The target is a protein containing an antitoxin domain of the AbiEi family, from a type IV toxin-antitoxin system.

Target sequence: MRGPGLDLKGAISGRMVSGGVPSVWTPQDFLDLGSRDAVDQVLHRLTRNGDIRRIARGLYDKPKLNPLTGKPTHPDPRAVVDALARRDQARILVDGVTAANDLGLSDAVPARIVVHTDARLKPITLGNLKIDFKTTAPSRLHWAGRPAMRVVQALHWLHDAGGDTDPDVAKRLRNIFAHPDHGADIVNDLQADMLTLPLWMQNILRNTMPVTSPTDRLKAERA

Starting minibinder, 65 residues: MRLYYPPSEEILVYDEQGNLIKRSLNPPKGLIKDLLTPEEIEKIRRAGDRFTVFIDGYQFTIPVR

A model of the two together, with the target as the first chain:
């Protein structure tokens, strides 16, 4: 009658193997499956057995092996930062150059990621990459952790560099806003606080964001 | 080679083998590929699949495309 059930260990391992988002986990990501103590014991056991990697206290991933070298890949830095935010209930604001790389607006991979936060967090080293945390006043964290955070941060960096007017940047922004999984959340977030942004950024965003949803665009064109 | 940079005091460009390809002092803002001549870009392509840029000491790794 009941199908075969996964024990807690099997359920946790299965979620990590599915390869969905997130790719770095904290114990709280499994509290739908079991008690905190039971989840912690499973994660400890999986780590001790070598089935998963403990990146830092309360941060775990399932490393993939590089097929050419046979060595584990480094953890995804974006996923590490996002998991830290969940673990500590921290507001995080990534620096603009990192945000630009995360969004594909820059091909340059920084060797050092700076993250502004309302928490005290220890630096993390991931091979040659360093993630530094700076405790920052709440007034500077307005976009921290919001769906539009990376777009706002990336545009500030690009503006300083003169890249914000590049037609290729506009094209990539349109693709970000049109993304079926995330685009609407980002657009709605920007629209909620558009007037807090510099006028130059408002102009770019109005030129690249959809007027409305696809349905509302059709209504607007007919009006 | 999409790296936009703000006005800077110094930009250094190295190929994948660590050879210095370009040093630019006080460059105005721009795009890294426009900082490089076609000959410098070809040296970078011959050396590997990526290159390194320092902008005022901040290090970046960029794929060759």
């Amino acid at each position: 009658m009941r199908g075969p059930g996964l024990d807690l260990k099997g359920a946790i391992s299965g979620r990590m193997v599915s390869g969905g988002v997130p790719s770095v986990w904290t114990p709280q990501d499994f509290l739908d499956l079991g008690s905190r103590d039971a989840v912690d014991q499973v994660l400890h056991r999986l780590t001790r057995n070598g089935d998963i990697r403990r990146i830092a206290r309360g941060l775990y991933d399932k490393p993939k092996l590089n097929p050419l070298t046979g060595k584990p890949t480094h953890p995804d830095p974006r996923a590490v930062v996002d998991a830290l935010a969940r673990r500590d209930q921290a507001r995080i604001l990534v620096d603009g150059v990192t945000a630009a790389n995360d969004l594909g607006l820059s091909d340059a991979v920084p060797a050092r990621i700076v993250v502004h936060t309302d928490a005290r967090l220890k630096p993390i080293t991931l091979g040659n990459l360093k993630i530094d945390f700076k405790t920052t006043a709440p007034s500077r964290l307005h976009w921290a952790g919001r769906p539009a955070m990376r777009v706002v941060q990336a545009l500030h960096w690009l503006h300083d560099a003169g890249g914000d007017t590049d037609p290729d940047v506009a094209k990539r922004l349109r693709n970000i806003f049109a993304h079926p999984d995330h685009g609407a959340d980002i657009v709605n977030d920007l629209q909620a606080d558009m007037l807090t942004l510099p006028l130059w950024m408002q102009n770019i965003l109005r030129n690249t964001m959809p007027v409305t949803s696809p349905t509302d665009r059709l209504k607007a064109e007919r009006a | 080679m999409r790296l936009y940079y703000p006005p800077s005091e110094e930009i250094l460009v190295y190929d994948e083998q660590g050879n210095l390809i370009k040093r630019s002092l006080n460059p105005p803002k721009g795009l890294i590929k426009d900082l490089l001549t076609p000959e410098e870009i070809e040296k970078i392509r011959r050396a590997g699949d990526r290159f390194t840029v320092f902008i005022d000491g901040y290090q970046f790794t960029i794929p060759v495309r």

The site on the target includes a loop running from G104 to A111 and a helix-and-loop region from W157 to R172. The binder's fourth strand and first few residues lie against the former, while its Y4, P6 and K29 meet the latter. All structures and binding effects described here are computed rather than measured.

Q: Binder G57 sits in a loop and has no lasting contact with the target. What's the verdict on G57→D?

A: Favourable: predicted binding improves, and this variant becomes the running best. D57 has no lasting target contact either, so the contacts do not explain the gain.

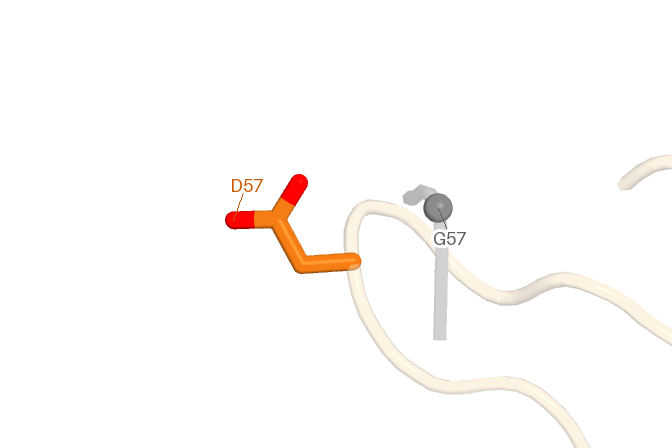
G57→D, with the old residue in gray and the new in orange; target residues, blue in close-ups, are too distant to appear here. The close-ups each come from a single predicted structure, whose polar contacts are dashed; some don't hold up in repeat predictions, and the text doesn't count them.

Q: Binder loop residue Y4 touches target L158 and G163 and hydrogen-bonds to D166 and, through its backbone, W157. Binder F60, on the fourth strand, rests against target V97, A108, V109 and P110. Does Y4→L + F60→L enhance binding?

A: No, it sharply reduces predicted binding, and the running best stands. The variant cannot be placed reliably on the target. Leucine may be too small to replace these rings, though the two effects cannot be separated.

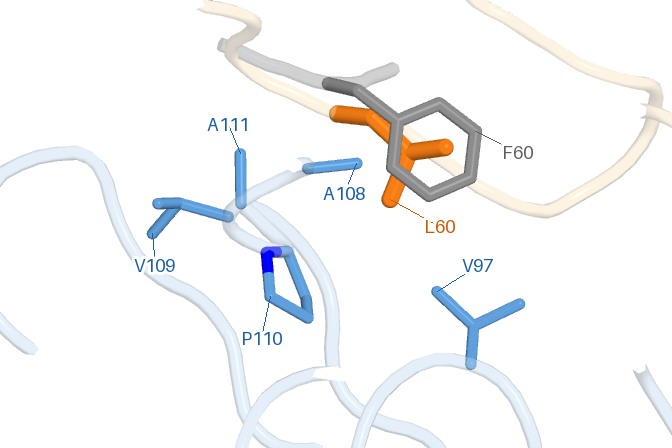
F60→L beside target V97 and A108 to A111.

Q: Binder K29, in a loop, touches target A161 and G162, while binder Q59, on the fourth strand, pairs backbones with target A111. How should K29→R + Q59→E be ranked against the running best?

A: Above it in predicted binding, and both mutations carry forward. R29 keeps the lysine's contacts and adds a hydrogen bond to the backbone of target H159, while E59 meets A111 as before. The new bond is a plausible cause, but this variant alone cannot assign credit.

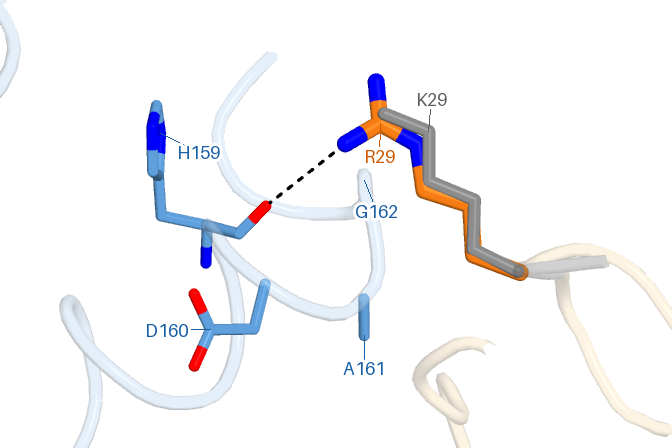
K29→R beside target H159 to G162.

Q: Binder loop residue R2 lies against target D107, near the like charge of R172, and its backbone hydrogen-bonds to S106 and D107. Binder F60 covers the patch around target V97 and P110. Can R2→S + F60→E be regarded as beneficial?

A: No, it is predicted to be highly detrimental and is dropped. No dependable bound arrangement emerges. Placing a carboxylate on a nonpolar patch is probably costly, and losing the arginine may also matter.

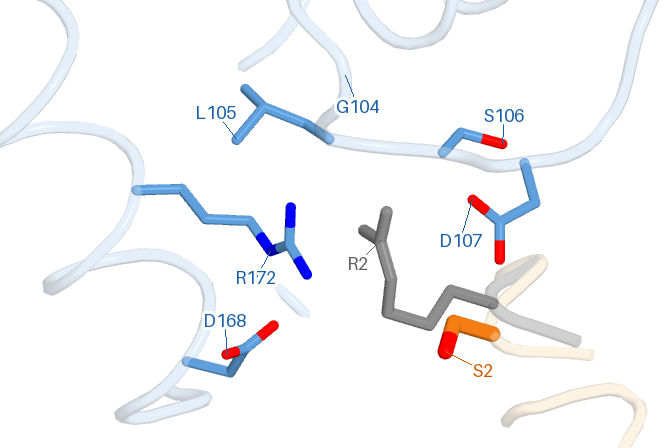
R2→S, overlaid on the earlier design's pose, with target G104 to D107, D168 and R172.

Q: Binder T61, on the fourth strand, pairs backbones with target V109. Up, down or flat: how does T61→I affect binding?

A: Far down in the prediction, so threonine stays. I61 keeps the backbone hydrogen bond, leaving the loss unexplained by the contacts. Threonine's hydroxyl or smaller size may suit this strand better.

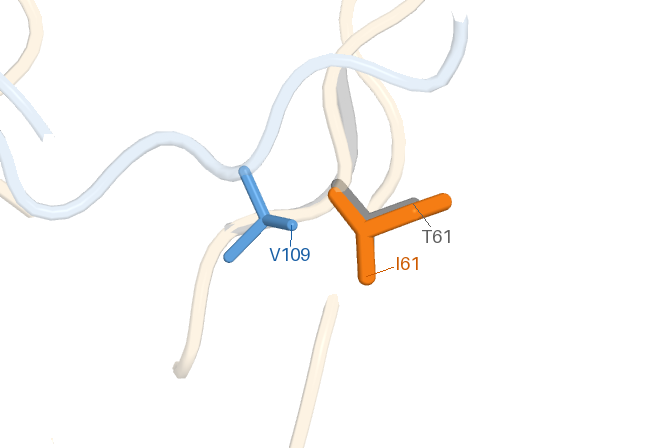
T61→I beside target V109.

Q: Binder R29 hydrogen-bonds to the backbone of target H159 and touches A161 and G162. What's the verdict on R29→F?

A: Unfavourable, with weaker predicted binding, so arginine is kept. F29 still touches A161 and G162, and binder Y4 gains contact with target V169, but the bond to H159 disappears. A phenyl ring cannot supply that bond, which likely explains the decline.

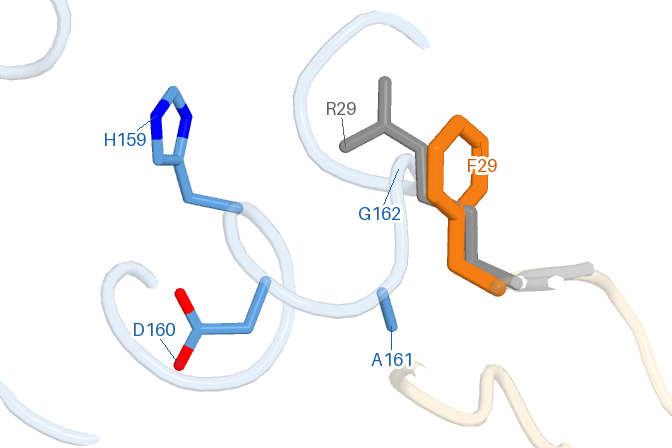
R29→F beside target H159 to G162.

Q: On the binder's fourth strand, E59 pairs with target A111 and P63 rests against target D107. Does E59→L + P63→R enhance binding?

A: No, modelled binding falls steeply, and neither mutation is kept. The variant has no trustworthy placement, even though arginine might seem a natural partner for D107. Proline's rigidity may help here, but either mutation could be responsible.

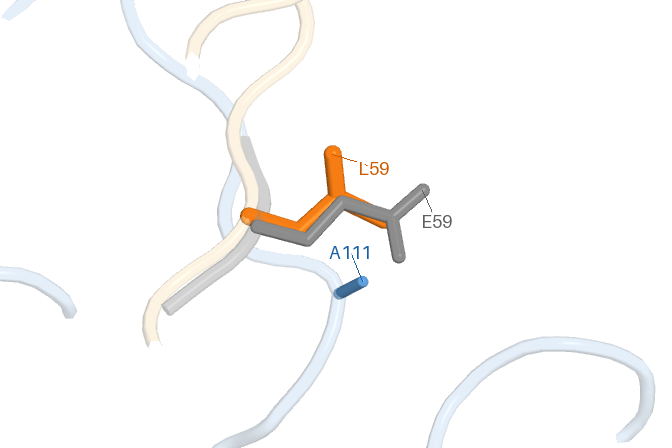
E59→L beside target A111.

Q: Binder Y58, also on the fourth strand, only grazes target R112. How should Y58→R be ranked against the running best?

A: Far above it in predicted binding, making it the new running best. R58 forms a salt bridge with target D95 and a hydrogen bond to the backbone of R112. These interactions appear to outweigh any repulsion from the nearby positive charge of R112.

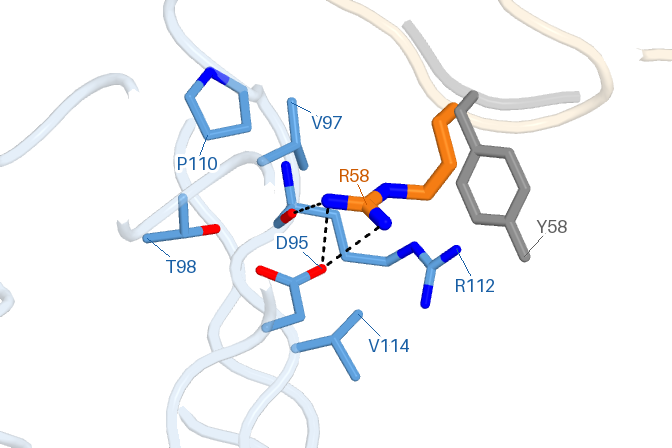
Y58→R among target D95, V97, T98, P110, R112 and V114.

Q: Binder R29 reaches the backbone of target H159 while lying against A161 and G162. Can R29→V be regarded as beneficial?

A: No, it is predicted to be detrimental and is set aside. V29 touches only A161, and binder P6 loses its own contact with that residue. Valine seems to lack both the reach and the hydrogen-bond donor useful here.

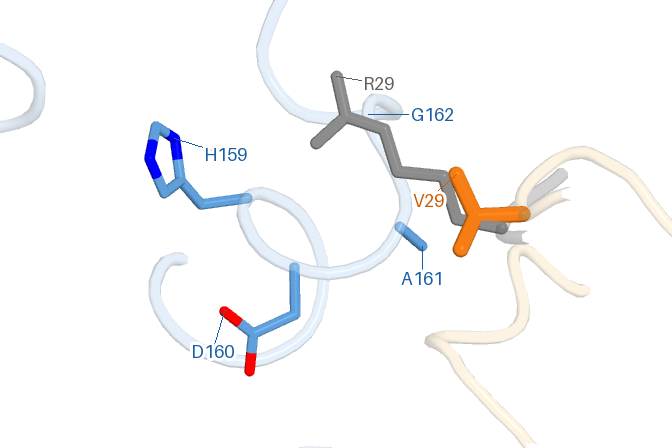
R29→V beside target H159 to G162.

Q: Binder F60 lies across target V97, A108, V109 and P110. Up, down or flat: how does F60→T affect binding?

A: Down, as computed, so phenylalanine remains. T60 retains A108 and P110 but loses V97 and V109, while binder I55 gains contact with target W157. The smaller, more polar side chain probably covers too little of this nonpolar surface.

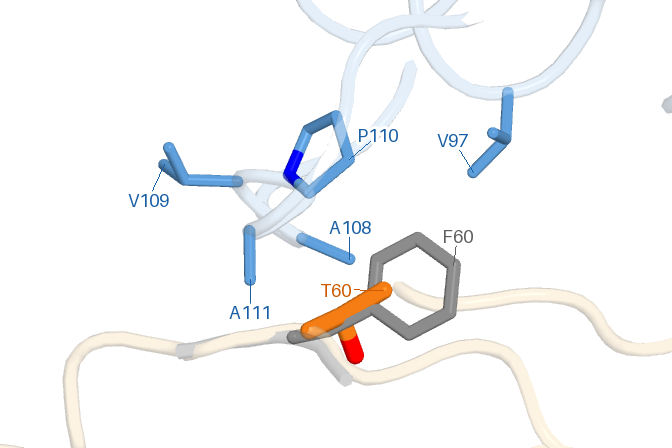
F60→T beside target V97 and A108 to A111.

Q: In the binder's opening loop, Y5 brushes target W157 and A161, and P6 sits against W157, D160 and A161. What's the verdict on Y5→F + P6→R?

A: Unfavourable: expected binding weakens, and the running best is unchanged. F5 brushes only A161. R6 keeps the proline's contacts and adds a salt bridge to target D160, and binder Y4 picks up target V169. The contacts do not readily explain the loss, though a loop without proline may hold its shape less well.

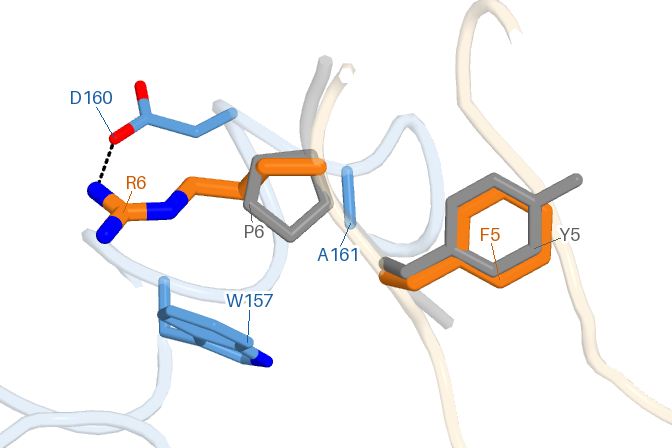
Y5→F + P6→R beside target W157, D160 and A161.

Q: Binder R29 bonds to the backbone of target H159, and binder P63 leans on target D107. Does R29→H + P63→N enhance binding?

A: No, it reduces predicted binding and is not kept. H29 touches target A161 and G162 without bonding to H159, and N63 has no persistent target contact. Either loss could outweigh the contact that binder Y4 gains with target V169.

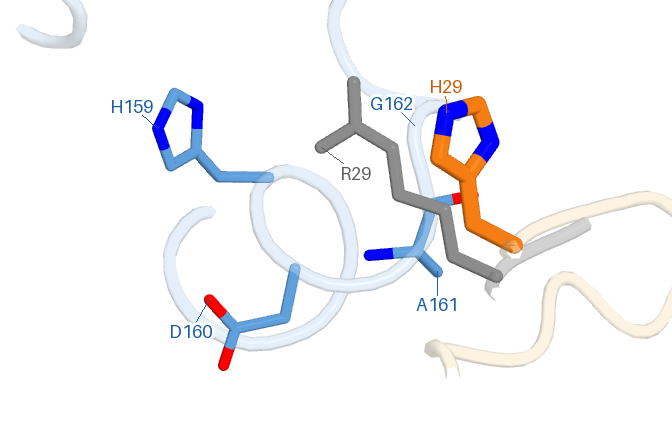
R29→H beside target H159 to G162.

Q: Binder Y4 hydrogen-bonds to target D166 beside L158 and G163, and binder F60 covers the patch around target V97. How should Y4→F + F60→I be ranked against the running best?

A: Far below it in the prediction, so both mutations are discarded. The bound position is too uncertain to give contacts. Removing the tyrosine hydroxyl, replacing the broad ring at position 60, or both may be responsible.

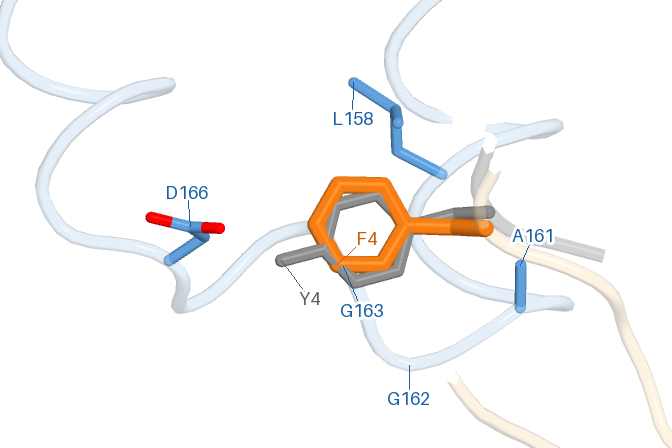
Y4→F beside target L158, A161 to G163 and D166.

Q: Binder E59 touches target A111 and pairs with its backbone. Can E59→Q be regarded as beneficial?

A: No, it is predicted to be about neutral, and glutamate stays. Q59 makes the same contacts, so charge here seems unimportant. This reversal also suggests that K29→R supplied the earlier joint gain.

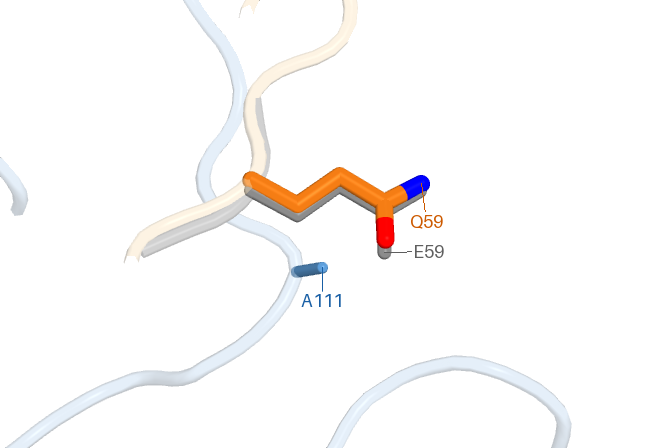
E59→Q beside target A111.

Q: Binder Y4 engages target W157, L158, G163 and D166, while binder P6 meets W157, D160 and A161. Up, down or flat: how does Y4→N + P6→M affect binding?

A: Sharply down in the prediction, and the variant is dropped. M6 preserves the proline's contacts, but N4 retains only L158. Binder R29 also loses its bond to target H159, and binder R2 no longer sits near target R172. Losing tyrosine's reach may unsettle the wider interface, although the proline replacement could contribute.

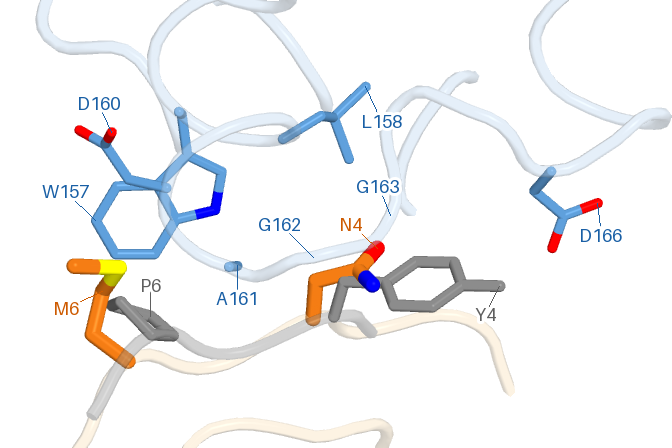
Y4→N + P6→M beside target W157, L158, D160 to G163 and D166.

The best design overall carries K29→R + G57→D + Y58→R + Q59→E. It is predicted to bind far better than the start, and its interface is modelled with confidence.

Final sequence: MRLYYPPSEEILVYDEQGNLIKRSLNPPRGLIKDLLTPEEIEKIRRAGDRFTVFIDDREFTIPVR

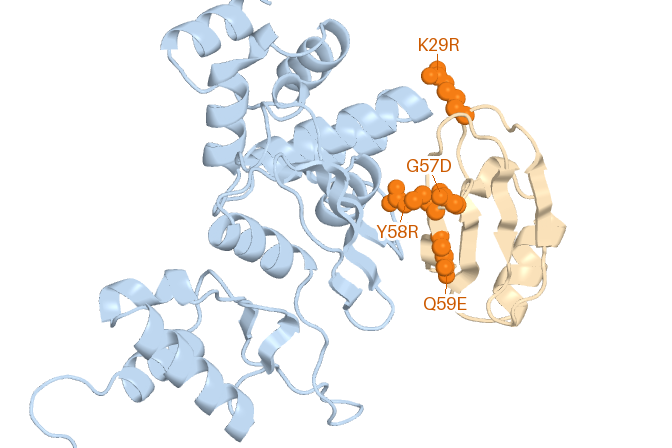
The final complex, with the target pale blue, the binder pale orange and side chains that differ from the start as orange spheres.

The predictions favour a binder whose backbone pairs with target D107, V109 and A111 through positions 2, 61 and 59. Around that framework, they favour arginine at binder position 58 to reach target D95, arginine at 29 to bond with the backbone of target H159, and phenylalanine at 60 to cover the nonpolar patch. Aspartate at 57 and threonine at 61 are preferred for unclear reasons, while 59 accepts glutamate or glutamine. Binder R2, Y4, P6 and P63 appear worth keeping, although that evidence comes only from paired mutations.

The changes to avoid, by these predictions, are smaller or charged side chains at 60, isoleucine at 61, and replacements at 29 or probably 4 that give up their hydrogen bonds to the target.